Changing a nanobody against fructose-6-phosphate aldolase

The target is fructose-6-phosphate aldolase from Bacteroidota, possibly a single domain of it.

Target sequence: MYIIKVKGKAKIPDYIQLRDDNFVLIAYFRADRPLKNLDKYGLEGKEEALQEVINQLPFGKIQALDI

Starting nanobody, numbered sequentially along the chain: EVQLLESGGGEVQPGGSLRLSCAASGFTISNYILSWYRQAPGKQREWVSTIEIIGATLYAESVKGRFTISRDNAKNTLYLQMSSLRAEDTAVYYCAAEEIYFDSDDDEAIVGRTYWGQGTLVTVKP

All structures and binding outcomes here come from computation, and none has been measured.

Step 1. The starting design, as the first running best, receives E52F and D107Q. In CDR2, E52 rests on target V6 and hydrogen-bonds to Q17. In CDR3, D107 pairs its backbone with that of target R30 and forms salt bridges with R33 and K36. Would you keep this variant or drop it? Result: Drop it; predicted binding suffers. F52 touches target V6 and Q17 without the hydrogen bond, and Q107 only grazes R30, although binder I100 gains contact with target L25. The lost polar contacts probably matter, but neither change can be blamed alone.

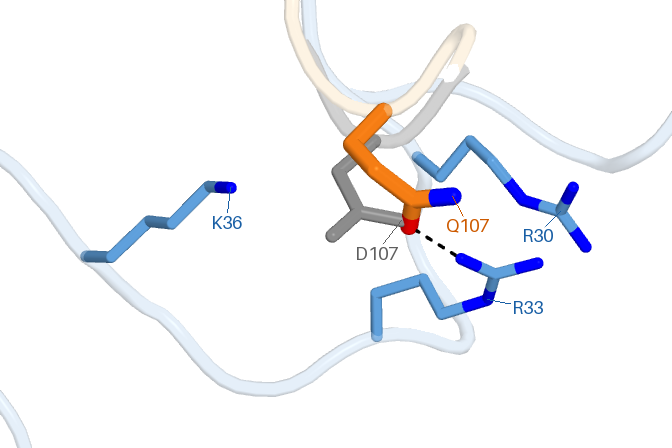
D107Q, with the old side chain in gray, the new one in orange, and target R30, R33 and K36 in blue. In every panel, a dashed line is a polar contact in that particular model; a bond that most other predictions lack is treated as absent in the text.

Step 2. D106E lengthens a CDR3 residue that just brushes target Y15 and R30. Does binding go up, go down or stay flat? Result: Flat, in the prediction, so the running best stands. E106 makes no lasting contact with the target, which suggests that the length of this acidic side chain matters little here.

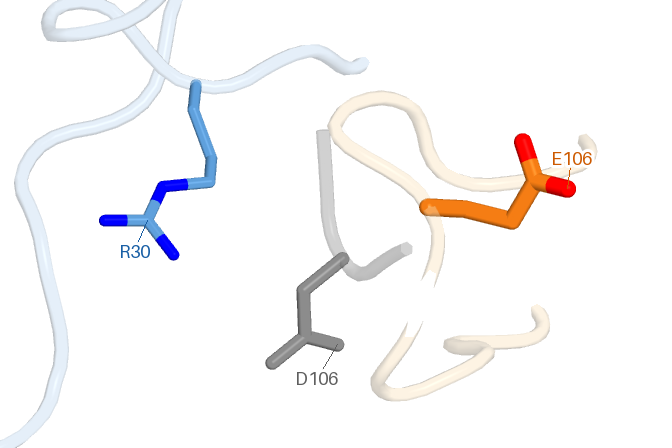
D106E beside target R30.

Step 3. E98W replaces a CDR3 glutamate that forms a salt bridge with target R19, lies against L25 and hydrogen-bonds to the L25 backbone. How would you rate it: helps, hurts or neutral? Result: It hurts predicted binding and is discarded. W98 only skims target L25, and binder V111 loses contact with target A27. Tryptophan's bulk seems a poor substitute for a carboxylate that can both pair with arginine and accept a backbone hydrogen bond.

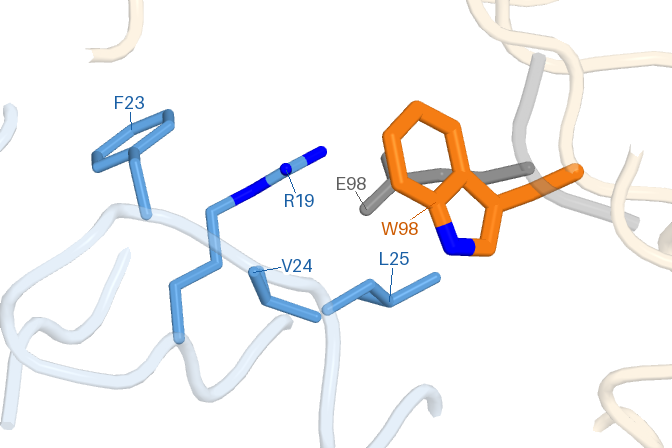
E98W with target R19, F23, V24 and L25.

Step 4. I100L and V111Y come together in CDR3, where I100 sits against target Y28 and V111 lies along L25, I26 and A27. Will they let the binder engage the target more strongly? Result: No, less strongly in the model, and neither is kept. L100 still meets target Y28, while Y111 retains only L25. Tyrosine may be too large to lie where valine does, though the leucine could share the cost.

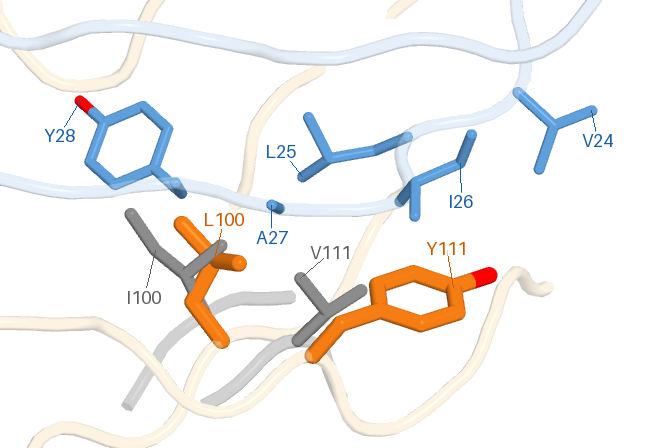
I100L and V111Y along target V24 through Y28.

Step 5. D107Y is paired with T114D, also in CDR3. D107 has its backbone bond to target R30 and salt bridges to R33 and K36, while T114 scarcely reaches target V24. Is this a variant to keep or to drop? Result: Drop it; computed binding weakens. Y107 preserves the backbone bond and lies against target R33, P34 and K36 without salt bridges, and D114 remains marginal. The cause could be the charge removed, the charge added, or both.

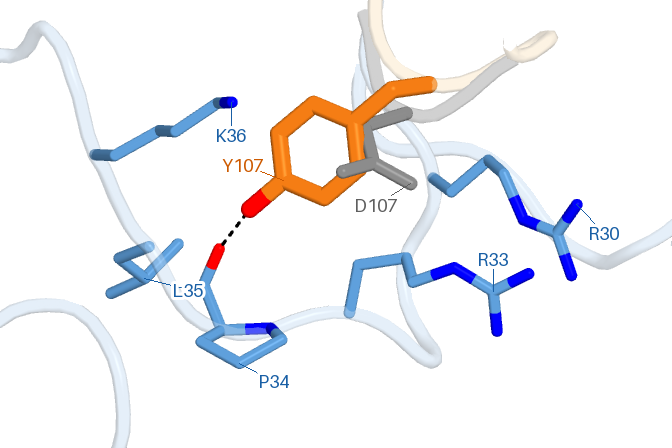
D107Y with target R30, R33, P34, L35 and K36.

Step 6. L58F enlarges a CDR2 residue that rests on target G60. Up, down or flat: what happens to binding? Result: Predicted binding is flat, and L58 stays. F58 spreads over target I4, V6, G60 and I62, and the binder's framework Y37 gains a hydrogen bond to the backbone of target N22. There appears to be room for a ring, but the contacts do not explain why it brings no benefit.

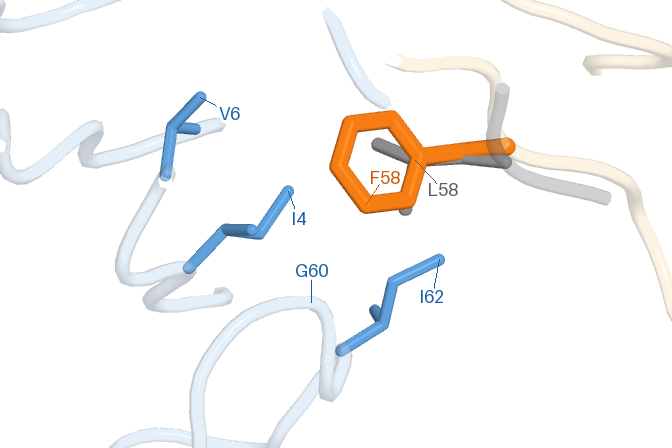
L58F among target I4, V6, G60 and I62.

Step 7. E108Y replaces a CDR3 glutamate that touches target F29, hydrogen-bonds to N37 and Y41, and forms a salt bridge with K40. Does it help, hurt or prove neutral? Result: Neutral, as modelled, so it is not adopted. Y108 lies against target F29 and K36 and hydrogen-bonds to the K36 backbone, while binder D107 loses its salt bridge to that lysine. The new contacts may roughly repay the lost ones.

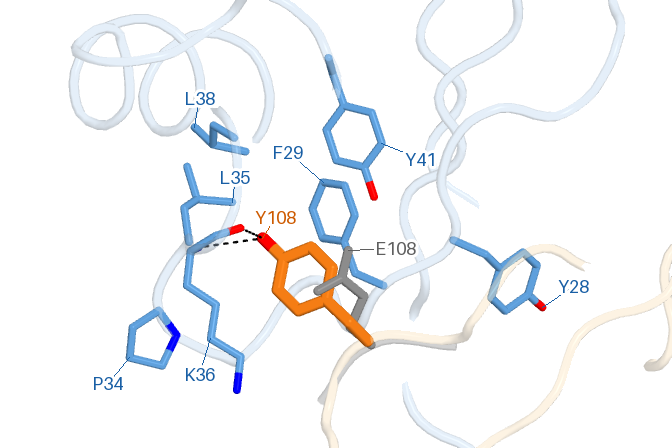
E108Y with nearby target residues, including F29, K36 and Y41.

Step 8. E52R and V111T alter the glutamate that meets target V6 and Q17 and the valine that spans target L25 to A27. Will the binder hold the target more strongly? Result: No, predicted binding is far weaker, and the pair is rejected. No reliable bound arrangement emerges, so there are no contacts to interpret. Reversing the charge at 52 and placing a hydroxyl against a nonpolar patch are both plausible causes.

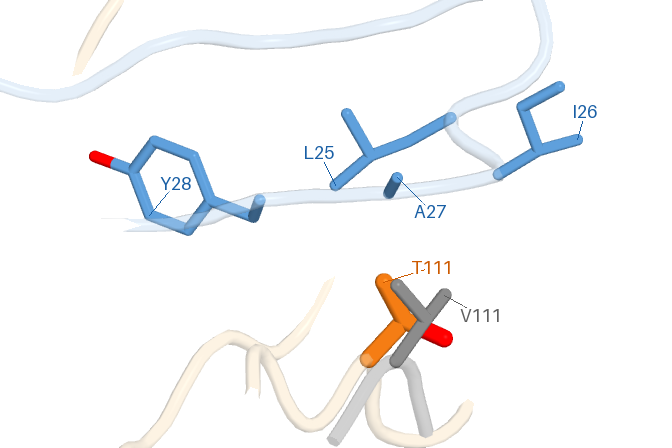
V111T with target L25, I26, A27 and Y28.

Step 9. Y59R puts a positive charge at a CDR2 position in glancing contact with target I62. Would you keep it or drop it? Result: Either way; predicted binding hardly shifts, and the running best retains Y59. R59 is just as peripheral, which may explain the tolerance. A salt bridge appears between binder D106 and target R30, without evident gain.

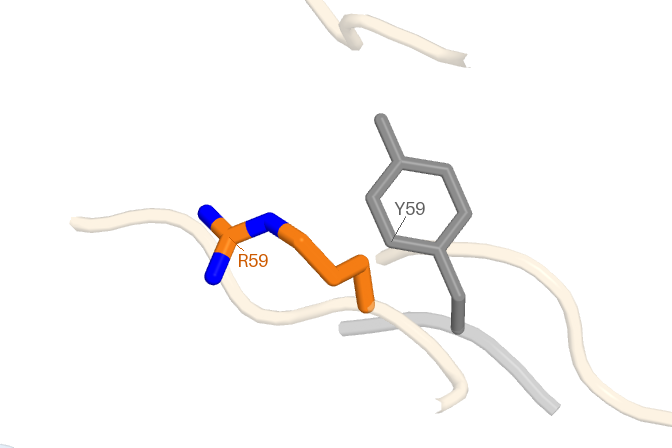
Y59R, with no target residue close enough to be drawn.

Step 10. I33V shortens a CDR1 residue resting on target Y28, while E108Y again replaces the partner of target F29, N37, K40 and Y41. Is binding up, down or flat? Result: Down, by prediction, so the starting design remains the running best. Y108 repeats its step 7 contacts, V33 only brushes target R19, L25 and Y28, and binder F102 loses contact with Y28. Since E108Y alone is neutral, the likely cause is looser packing around target Y28 from the smaller valine.

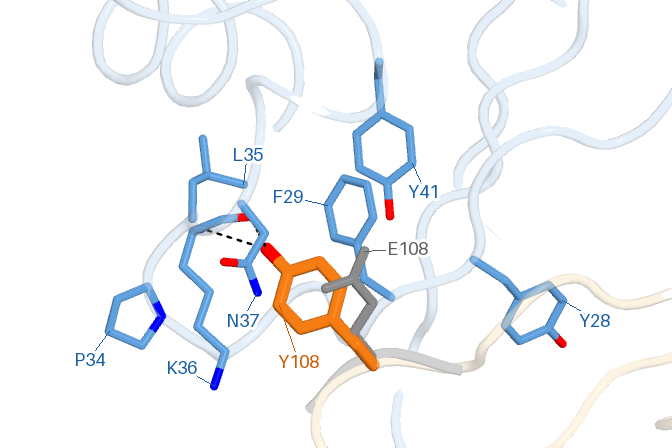
E108Y with nearby target residues, including F29, K36, N37 and Y41.

Step 11. Y101I and D107Y are combined in CDR3. Y101 has no stable target contact, whereas D107 engages target R30, R33 and K36. How does the pair rate: helps, hurts or neutral? Result: It helps predicted binding and gives the new running best. I101 also lacks stable contact, but Y107 now lies against target K11 and P13, with a backbone hydrogen bond to Y15. Binder D106 gains a backbone hydrogen bond to target R30, and binder E108 trades target F29, N37 and K40 for a salt bridge with R33. The loop apparently settles differently than with D107Y in step 5, so the benefit may depend on the combination.

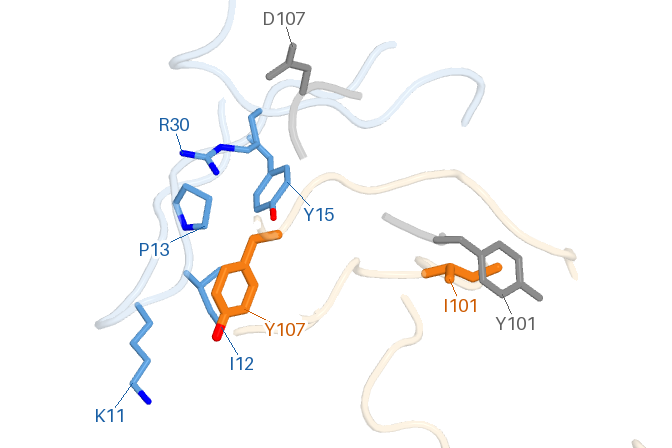
D107Y and Y101I, with the old binder laid onto the new pose, beside target K11, I12, P13, Y15 and R30.

Step 12. Y107G removes the ring from a residue that lies on target K11 and P13 and makes a backbone hydrogen bond to Y15. Will the binder engage more strongly? Result: No, it is expected to engage less strongly, so Y107 stays. Glycine keeps the hydrogen bond but loses the packing, suggesting that the ring itself contributes in this loop arrangement.

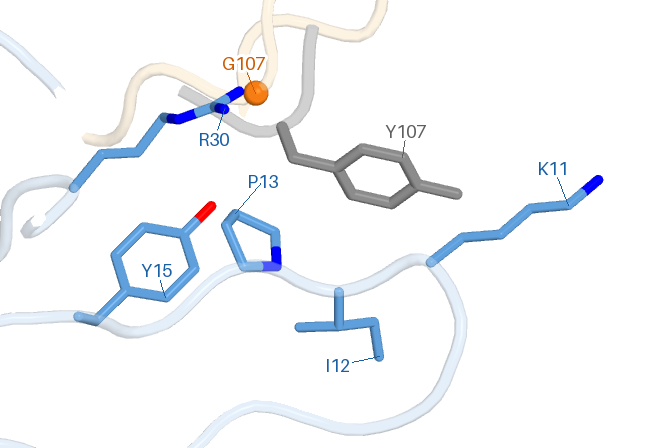
Y107G with target K11, I12, P13, Y15 and R30.

Step 13. A109V adds bulk to a CDR3 alanine sitting against target Y28. Should it be kept or dropped? Result: Drop it; modelled binding suffers greatly. V109 still touches Y28, but binder F102 loses that contact, D106 loses its bond to target R30, and Y107 leaves target P13. New contacts from binder E108 to target N37 and from binder V111 to target I26 do not compensate. The branched side chain probably crowds a tight spot and displaces the surrounding loop.

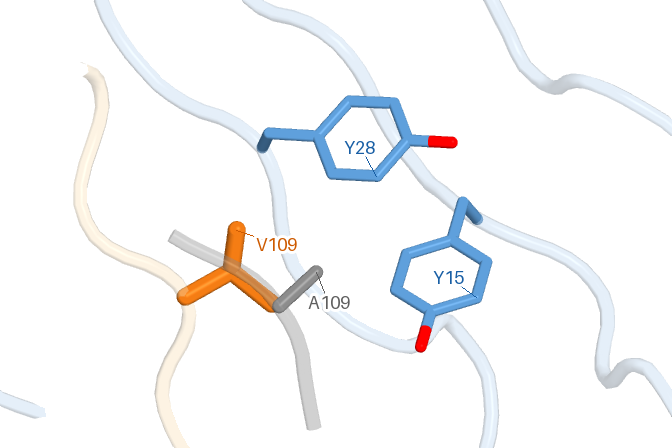
A109V beside target Y15 and Y28.

Step 14. S30R in the binder's CDR1 accompanies I110T in CDR3. Neither original residue touches the target consistently. Does this send binding up, down or leave it flat? Result: Up, in the prediction, and both changes join the running best. The new arginine finds no steady partner on the target, and T110 only grazes target Y28. These contacts do not explain the gain, and neither change is tested alone.

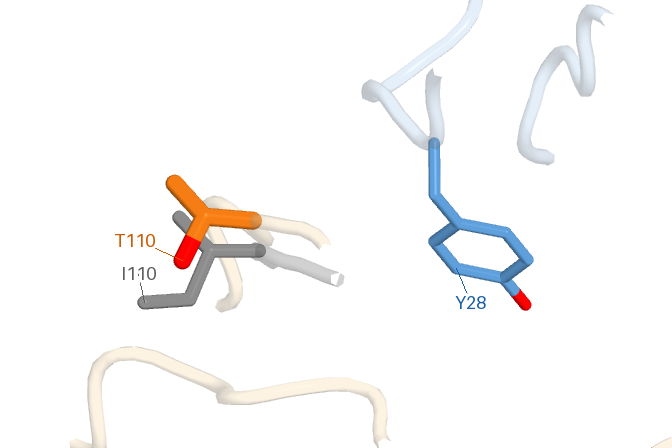
I110T beside target Y28.

Step 15. I54L moves the branch point of a CDR2 side chain lying against target G8, K9 and I12. Is it helpful, harmful or neutral? Result: Helpful to computed binding, and it is carried forward. L54 touches the same target residues. Leucine may fit this target loop more comfortably, though the contacts alone show no reason for the gain.

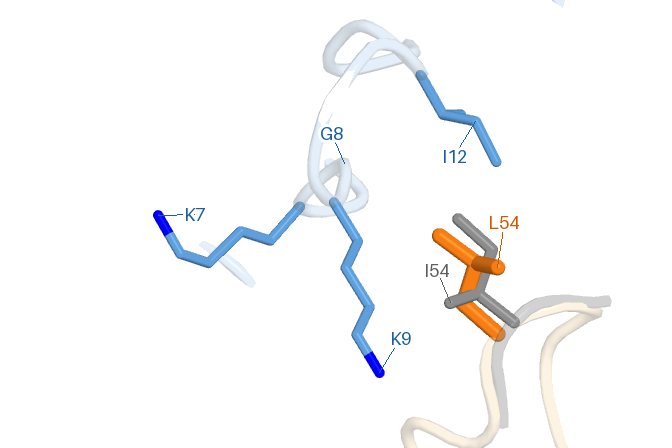
I54L with target K7, G8, K9 and I12.

Step 16. Y59N replaces a tyrosine that lightly touches target I62, and Y107F removes the hydroxyl from one that rests on target P13 and makes a backbone hydrogen bond to Y15. Will the pair strengthen engagement? Result: No, predicted strength is about the same, and the running best is unchanged. Both positions keep their contacts, suggesting that the hydroxyl at 107 is dispensable and that position 59 contributes little.

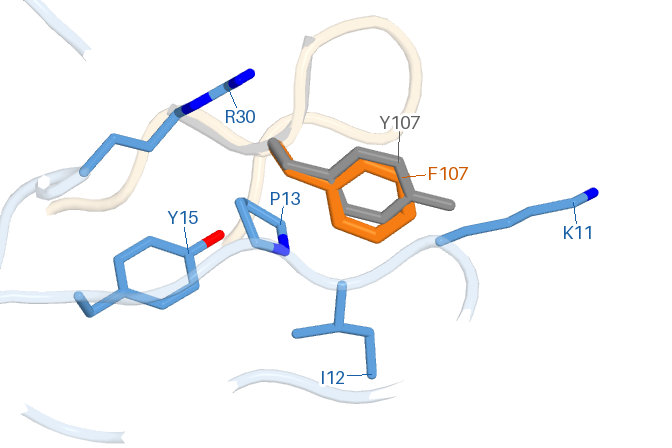
Y107F with target K11, I12, P13, Y15 and R30.

The best design overall carries S30R, I54L, Y101I, D107Y and I110T. It is predicted to bind far better than the starting nanobody, with a confidently modelled interface.

Final sequence: EVQLLESGGGEVQPGGSLRLSCAASGFTIRNYILSWYRQAPGKQREWVSTIEILGATLYAESVKGRFTISRDNAKNTLYLQMSSLRAEDTAVYYCAAEEIIFDSDDYEATVGRTYWGQGTLVTVKP

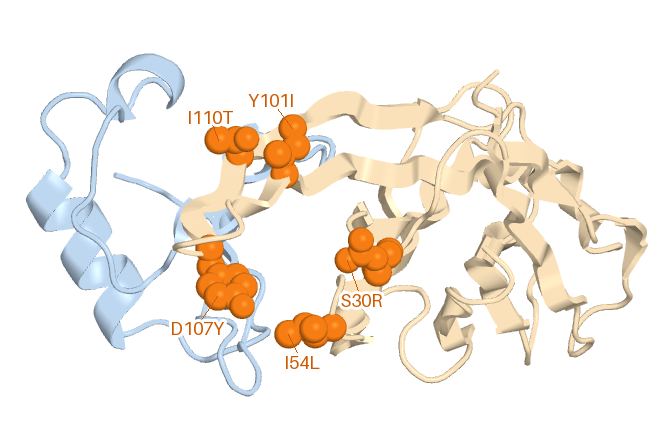
The whole final complex, with the target in pale blue, the binder in pale orange, and side chains that differ from the start as orange spheres.

The predictions favor a close nonpolar fit around target Y28, supplied by binder I33, I100, F102, A109 and V111. Position 109 does much better with alanine than valine, and 33 appears to need isoleucine's reach. Nearby, they favor glutamate at 98, paired with target R19 and the L25 backbone. In the final CDR3 arrangement, an aromatic ring at 107 suits target P13, while binder D106 and E108 meet target R30 and R33.

In CDR2, leucine is favored over isoleucine at 54, against target G8, K9 and I12, and E52 retains its hydrogen bond to target Q17. Binder Y37, W47 and L58 cover the patch formed by target F23, G60 and I62, though only 58 is varied. S30R with I110T, and Y101I with D107Y, are supported only as pairs.

The predictions argue against tryptophan at 98, added bulk at 109 and glycine at 107. Replacing E52 or V111 also looks risky, although that evidence comes only from paired changes. A larger contact patch, as with L58F, does not by itself improve predicted binding.